Designing a nanobody against bacterial thioredoxin

The target, bacterial thioredoxin: MSSELIVHTSDAAFEKDVLNADIPVLLDFWAPWCGPCKMIAPILDDIAAEFEGRLKVVKLNIDDNEATPSRFGVRGIPTLMVFKNGEVVATKVGALAKGQLTAFVEASIA

The starting nanobody, numbered sequentially along its chain: QVQLQESGGGLVQAGGSLRLSCAASGSDFDILATDWDRQAPGKQRELVATIFLSDVTIYADSVKGRFTISRDNAKNTVYLQMNSLKPEDTAVYYCNAQVLRTGEPVANYWGQGTQVTVSS

Here is the predicted structure of the unmutated complex.
């Protein structure tokens, strides 16, 4: 079940959705063919709900959007990045368990 | 461009073992991650295991402790060691690689699949 809180961005909307966001953003680079990406999808839904108001969870499908992954040097998926005030403050590549992802987010937005 | 060839499938009795191989061929590419997926008749394809370039591994809960994914970079080959096989492991097993080529975005490639049949 997809969370209503998750924003699906694009190369065209990226500046508005991520760089100009007024709270920290957790950005997930993913693709439909990526098994590990699907494994963390429900965890991201949980994070979006638990951090509502403190964190904006955004996804970017790399199959449809080539510019942004290239700009940020994405070399594999899933890749998670935390943005604060338009700057990357943390990056993780690969899937994380919920406890690990929660800790990653808390540390990054503090 | 990049081709993936699975091998090592076959018929085995429950409790047995098989080792699957996924060999990558082609030129001027880097493999960033490789998944083993499986698809049983009438079911959706599901992730079995992943190995990333960093050697981080991920397993589906249904195979943890029984299956091991590994990589031989010299041969551009990823393996899936399958132990303690059960009839519910019966499926076509596919490898899927995340590939990077100079001047191109990350893309995925699928192998053609190899049949694993576990008899009771």
């Amino acid at each position: 079940m997809s969370s209503e809180l998750i924003v699906h961005t694009s190369d065209a909307a990226f500046e508005k959705d991520v760089l100009n966001a007024d709270i920290p953003v957790l950005l997930d680079f993913w693709a439909p063919w990526c098994g590990p990406c699907k494994m963390i999808a429900p965890i991201l839904d949980d994070i979006a709900a638990e951090f509502e108001g403190r964190l904006k969870v955004v996804k970017l499908n790399i199959d449809d959007n080539e510019a942004t992954p290239s700009r940020f040097g994405v070399r594999g998926i899933p890749t998670l990045m935390v943005f604060k005030n338009g700057e990357v403050v943390a990056t993780k590549v690969g899937a994380l368990a919920k406890g690990q992802l929660t800790a990653f987010v808390e540390a990054s937005i503090a | 461009q990049v081709q993936l060839q699975e091998s090592g499938g076959g018929l085995v009795q429950a409790g047995g073992s098989l080792r699957l191989s996924c060999a990558a061929s082609g030129s001027d590419f880097d493999i960033l991650a490789t998944d083993w997926d499986r698809q049983a008749p009438g079911k959706q394809r599901e992730l079995v295991a992943t190995i990333f370039l960093s050697d981080v591994t991920i397993y589906a809960d249904s195979v943890k402790g029984r299956f091991t994914i590994s990589r031989d970079n010299a041969k551009n080959t990823v393996y899936l060691q399958m132990n303690s096989l059960k009839p519910e492991d019966t499926a076509v097993y596919y490898c899927n690689a995340q590939v990077l080529r100079t001047g191109e975005p990350v893309a995925n490639y699928w192998g053609q699949g190899t049949q694993v049949t576990v008899s009771s």

All structures and binding effects here are computed predictions, and none has been measured.

Q: What do T50R and I58F in CDR2, with L100I and V106W in CDR3, do to the starting nanobody?

A: The variant comes out far behind in the prediction, with no reliable placement on the target. Binder Thr50 and Ile58 originally rest against target Pro36, where larger side chains may not fit. The starting sequence remains the working design.

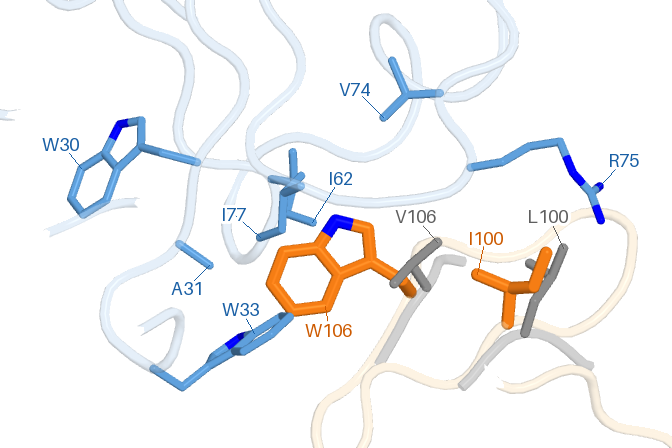
V106W and L100I are overlaid on the earlier pose near target Ile62 and Arg75, with old side chains gray, new ones orange and target residues blue. Here and below, any dashes link polar atoms that lie close in one sampled model; a bond that most other predictions lack is treated as absent in the text.

Q: How do N96F, P105D and N108R, all in CDR3, fare?

A: They underperform badly in silico, and no clear binding mode emerges. Both replaced asparagines hydrogen-bond to target Trp33, and the new aspartate could be repelled by target Glu66, which the proline touches.

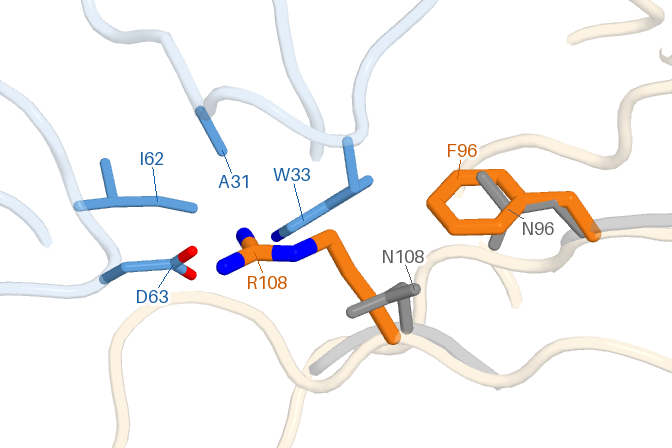
N108R and N96F are overlaid on the earlier pose near target Trp33.

Q: What about Y59V in CDR2 with Q98V, P105N and V106F in CDR3?

A: This step falls far behind in the prediction, its placement uncertain. Binder Gln98 lies against target Trp33 and hydrogen-bonds to the backbone of target Ile77, a bond that valine's side chain cannot make.

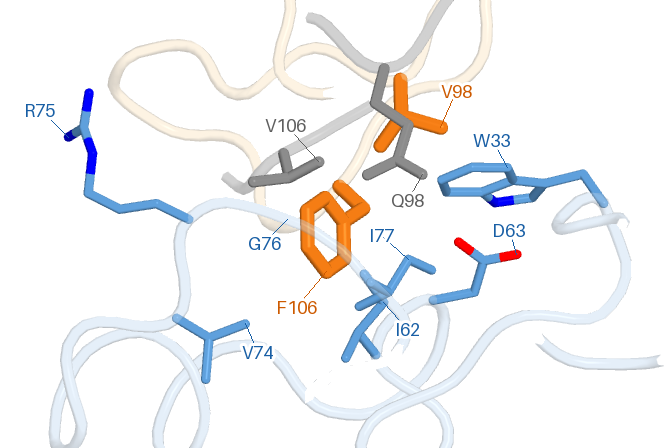
V106F and Q98V appear on the earlier pose beside target Trp33 and Ile77.

Q: Suppose CDR2 takes T50F and F52V while CDR3 takes N96W and N108M?

A: The variant underperforms heavily in silico and finds no convincing pose. The edits shrink the side chain covering target Pro36, Pro78 and Gly94, and replace the asparagines bonded to target Trp33. Either loss could matter.

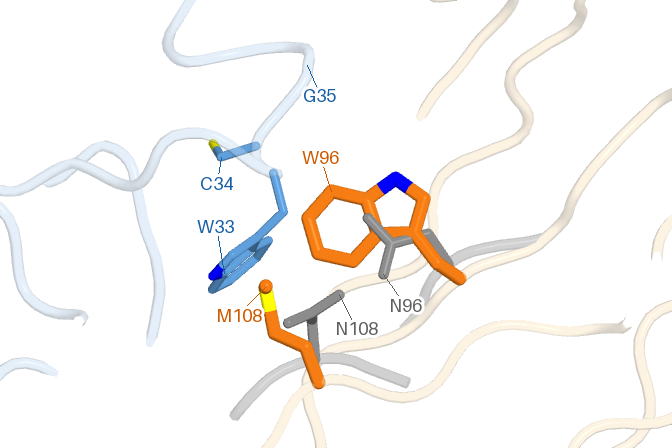
N108M and N96W appear on the earlier pose beside target Trp33, Cys34 and Gly35.

Q: What follows from I58V, L100N and N108R?

A: The design comes out far behind in the prediction and docks differently. Binder residue 58 leaves target Pro36, Met39 and Ala95 for Ser70, while binder Asn100 meets target Pro36. Binder Arg108 bonds to the backbone of target Arg75 instead of Trp33, bringing like charges close, probably at a cost.

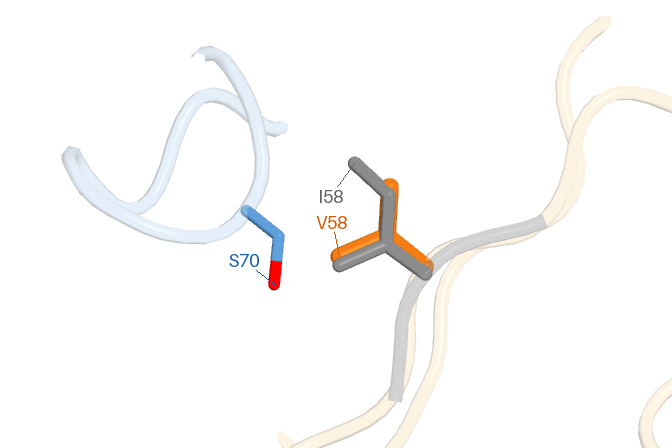
I58V is shown near target Ser70, with the old binder overlaid on the new pose.

Q: And D35Y in CDR1, together with Y59F, N96H and L100I?

A: These underperform by a wide margin in silico, leaving the pose unresolved. Binder Asp35 and Asn96 meet target Pro36 and Trp33 respectively, and rings may crowd that stretch. The working design is still the starting one.

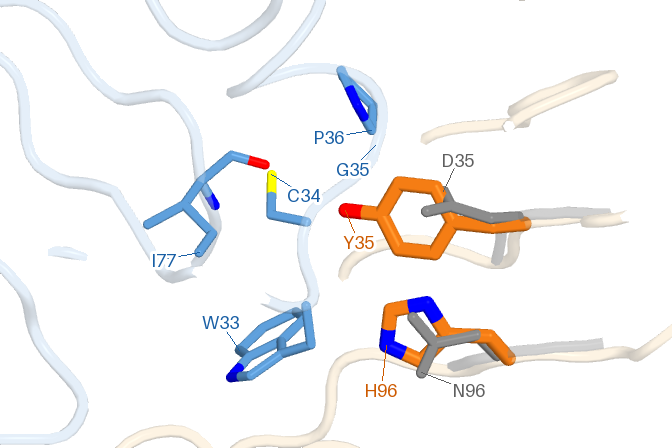
D35Y and N96H are superimposed on the earlier pose near target Trp33 and Pro36.

Q: What happens with F52Y and I58L in CDR2, plus T102R and V106L in CDR3?

A: This variant comes out ahead in the prediction and becomes the working design. Binder Tyr52 gives up phenylalanine's contacts with target Pro36 and Pro78 but keeps Gly94 and hydrogen-bonds to the Ile77 backbone, presumably through its added hydroxyl. Where valine only grazes the target, the longer binder Leu106 settles against target Ile62, Gly76 and Ile77, a largely nonpolar patch.

Binder Leu58 retains only target Pro36, binder Arg102 makes no lasting contact, and binder Asp30 gains a salt bridge to target Arg75. The new backbone bond and fuller packing are plausible causes, though no edit is tested alone.

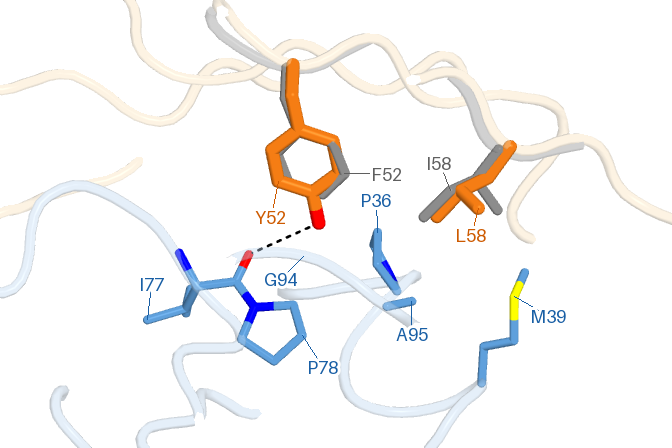
F52Y and I58L are shown with target Pro36, Met39, Ile77 and Gly94.

Q: From there, what comes of L32Y in CDR1, Y52R in CDR2 and P105R in CDR3?

A: The result outperforms the working design in silico, and all three edits are carried forward. Binder Tyr32 lies against target Arg75, as leucine does, and adds a hydrogen bond to it. Binder Arg52 preserves the bond to the target's Ile77 backbone and the contact with Gly94. Where proline simply touches target Glu66, binder Arg105 adds a salt bridge and also bonds to the backbone of target Ile62.

Binder Asp30 and Leu100 lose target Arg75, and binder Leu58 leaves target Pro36, now lying against Met39 and Ala95. Better matching of polar groups seems to outweigh these losses, but the credit belongs to the set.

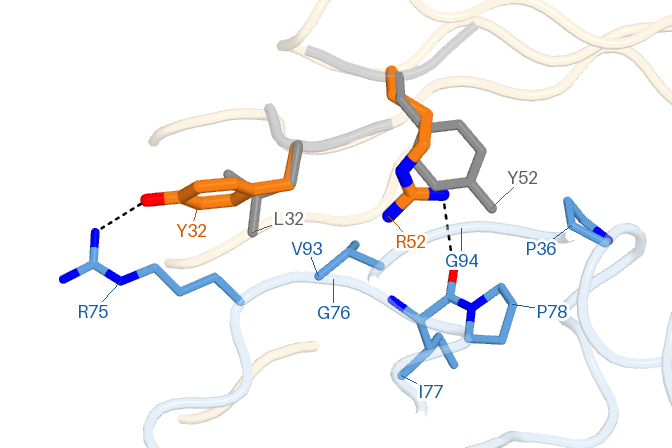
Y52R and L32Y are shown with target Arg75, Ile77 and Gly94.

Q: How does the design respond to Y32G, T50V, L58G and R105S?

A: It lands far behind in the prediction, in a different pose. Binder positions 32, 50 and 58 lose steady contact, and binder Ser105 merely brushes target Ala95, with the salt bridge gone. Removing so much side chain probably leaves too little to hold the orientation.

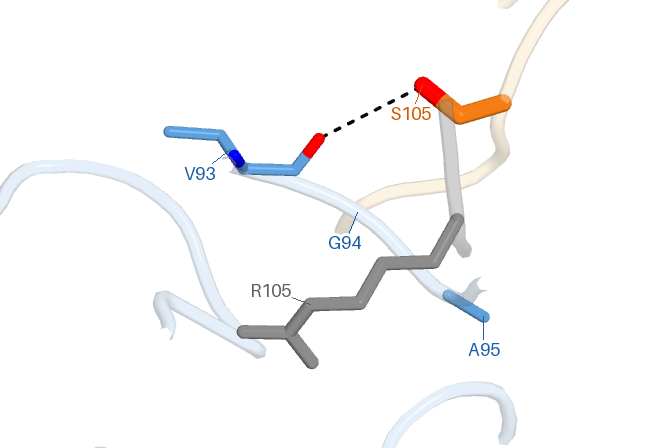
R105S is shown near target Ala95, with the old binder overlaid on the new pose.

Q: Where do D35I, L58I and N96W lead?

A: The variant greatly underperforms in silico and cannot be placed reliably. Isoleucine at binder position 58 is tolerated in the starting design, so suspicion falls more on the other edits, beside target Pro36 and Trp33.

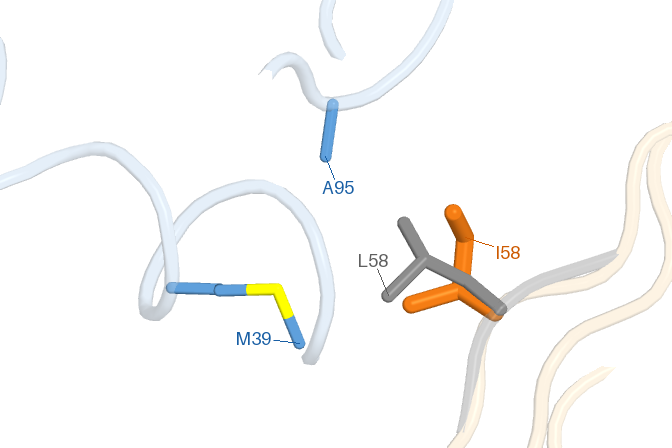
L58I is overlaid on the earlier pose near target Met39 and Ala95.

Q: What is the effect of Y32G, D35Y and R52H?

A: They come out far behind in the prediction. Binder Tyr35 bonds to the backbone of target Trp33, but binder Asn96 and Asn108 lose their bonds to that residue. Binder His52 bonds to the target backbone at Val93 instead of Ile77, binder Gly32 hardly reaches target Arg75, and binder Arg105 loses its bond to target Ile62. New contacts, including binder Asp30's restored salt bridge, apparently do not compensate.

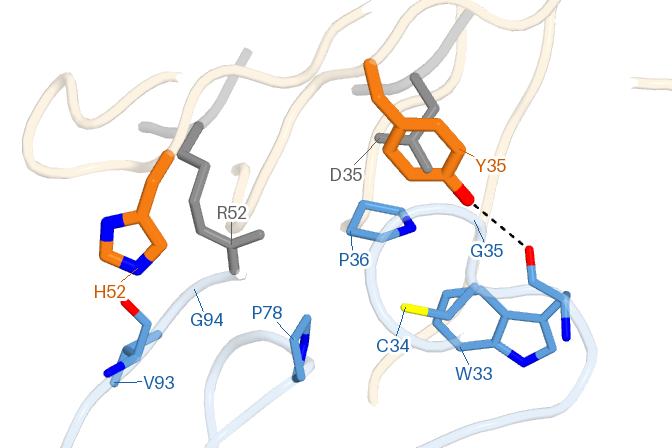
R52H and D35Y are shown with target Trp33, Pro36, Val93 and Gly94.

Q: What if Y32L and R105P are combined with N108D?

A: The combination underperforms severely in silico, without a trustworthy pose. The first two edits restore starting residues, surrendering polar bonds to target Arg75, Ile62 and Glu66. Aspartate also lacks asparagine's hydrogen-bond donor and puts a charge beside target Trp33, which may add to the damage.

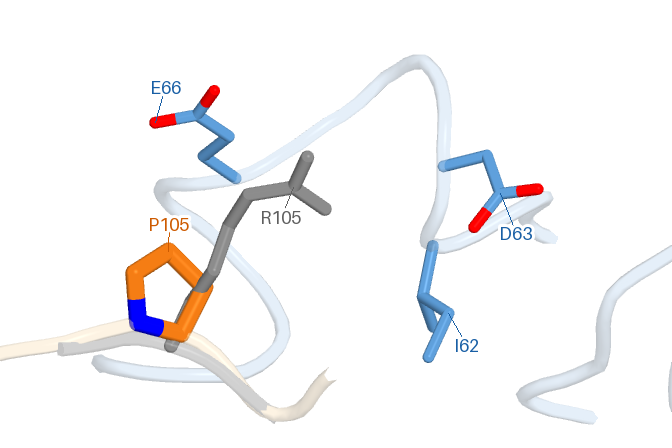
R105P appears on the earlier pose beside target Ile62, Asp63 and Glu66.

Q: How about Y32F, D35K, R105K and L106F?

A: This step comes out far behind in the prediction, with its docking undetermined. Phenylalanine lacks the hydroxyl that likely bonds to target Arg75, and lysine keeps arginine's charge with less hydrogen-bonding capacity. The charge reversal beside target Pro36, or the ring near target Gly76, could equally be responsible.

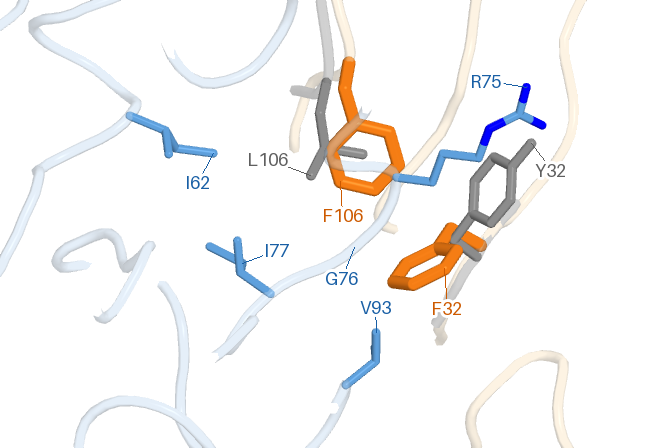
L106F and Y32F appear on the earlier pose beside target Arg75, Gly76 and Ile77.

Q: What do the CDR3 edits Q98G, R105H and N108F bring?

A: They underperform sharply in silico, and no dependable complex results. Glycine removes the side chain linking target Trp33 and Ile77, phenylalanine cannot replace asparagine's hydrogen bond, and the mostly neutral histidine is an unlikely salt-bridge partner for target Glu66.

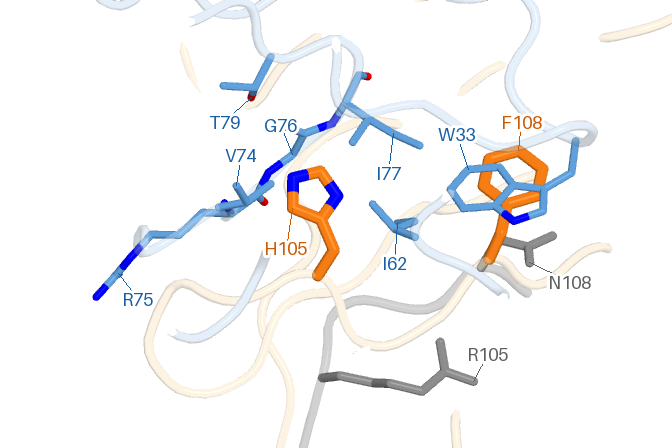
N108F and R105H are superimposed on the earlier pose near target Trp33 and Ile62.

Q: And L58P, L106P and N108L?

A: The prediction puts this variant far behind, with no settled pose. Prolines may distort the binder backbone where both leucines meet the target, and binder Leu108 offers target Trp33 no polar side chain.

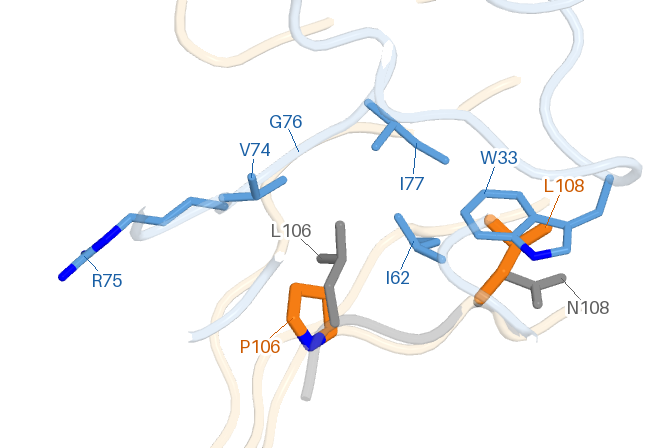
L106P and N108L are overlaid on the earlier pose near target Trp33 and Ile77.

Q: How do L58G, R105H and L106A compare with the working design?

A: They underperform it by a long way in silico, and the placement is unclear. Trimming the leucines probably sacrifices packing on target Met39, Ala95 and Arg75 through Ile77, while histidine likely weakens the pairing with target Glu66.

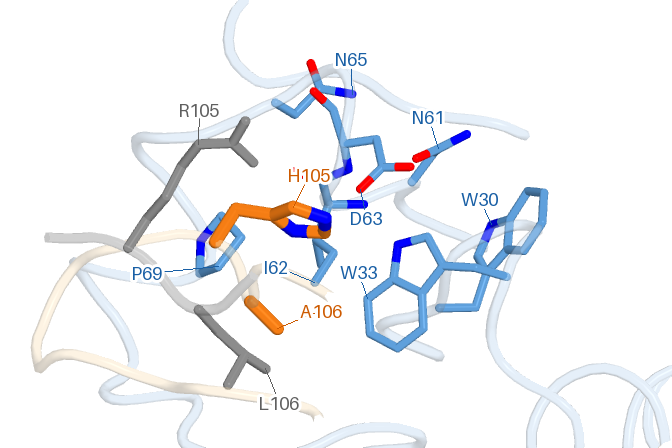
R105H and L106A appear on the earlier pose beside target Trp33, Ile62 and Asp63.

Q: Suppose CDR3 takes N96S, R105L, L106I and N108T?

A: The design comes out far behind in the prediction and lacks a credible pose. Serine and threonine are polar but may be too short to reach target Trp33, and leucine has no charge to offer target Glu66.

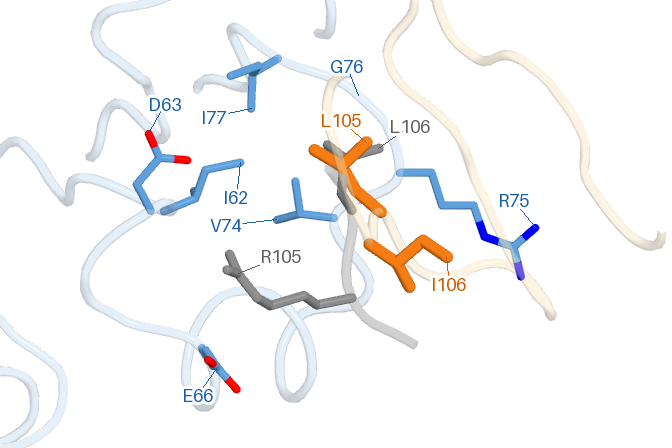
R105L and L106I are overlaid on the earlier pose near target Glu66 and Ile77.

Q: What results from D35T, L58N and Q98G?

A: In silico the variant underperforms greatly, with no well-defined complex. Binder Gln98's bond to target Ile77 is again removed, and a polar asparagine seems ill suited to target Met39 and Ala95.

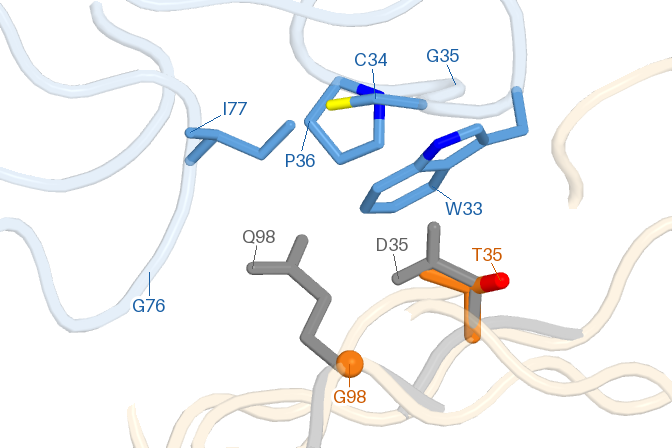
Q98G and D35T appear on the earlier pose beside target Trp33, Pro36 and Ile77.

Q: How do D35L, R52I and L58V fare?

A: They fall far behind in the prediction, and the pose is uncertain. Isoleucine's side chain cannot reproduce binder Arg52's bond to the target's Ile77 backbone, though the contacts cannot tell us which edit costs most.

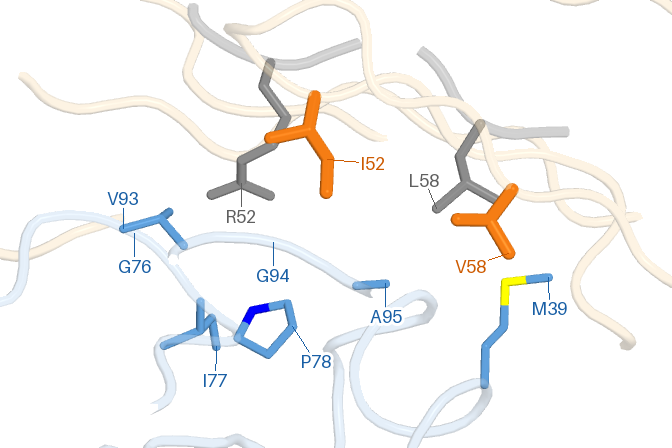
R52I and L58V are superimposed on the earlier pose near target Met39, Ile77 and Gly94.

The best design overall carries L32Y, F52R, I58L, T102R, P105R and V106L, and comes out far ahead of the start in the prediction, with a confidently modelled interface: QVQLQESGGGLVQAGGSLRLSCAASGSDFDIYATDWDRQAPGKQRELVATIRLSDVTLYADSVKGRFTISRDNAKNTVYLQMNSLKPEDTAVYYCNAQVLRRGERLANYWGQGTQVTVSS

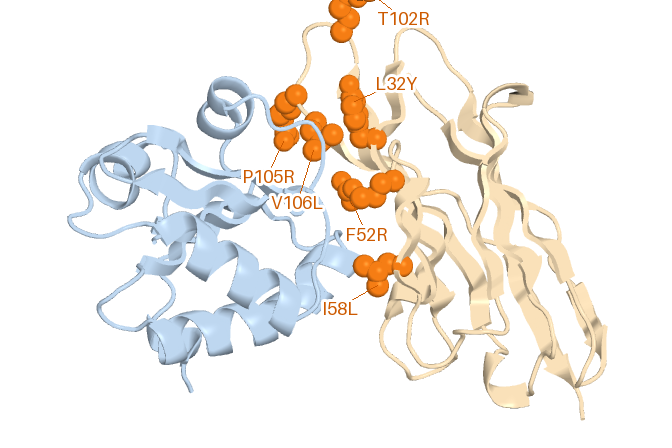
The whole final complex shows the target in pale blue and the binder in pale orange, with side chains that differ from the start as orange spheres.

The predictions favor a binder that combines hydrogen bonds to the target's loops with moderately sized nonpolar packing. The amides of binder Asn96, Gln98 and Asn108 engage target Trp33 and Ile77. A long hydrogen-bond donor at binder position 52, arginine or tyrosine, also reaches the target's Ile77 backbone. Binder Tyr32 supplies a polar ring for target Arg75, and binder Arg105 a positive charge for target Glu66.

For packing, they favor leucine at binder position 58, against target Met39 and Ala95, and at binder position 106, against target Arg75 through Ile77. Around target Pro36 they favor keeping the binder's compact Asp35 and Thr50, alongside framework Leu47, which no step alters.

The predictions argue against bulk near target Pro36, replacing the CDR3 amides, and cutting contact residues down to glycine or alanine. Since every step combines several edits, these preferences for individual positions remain inferences.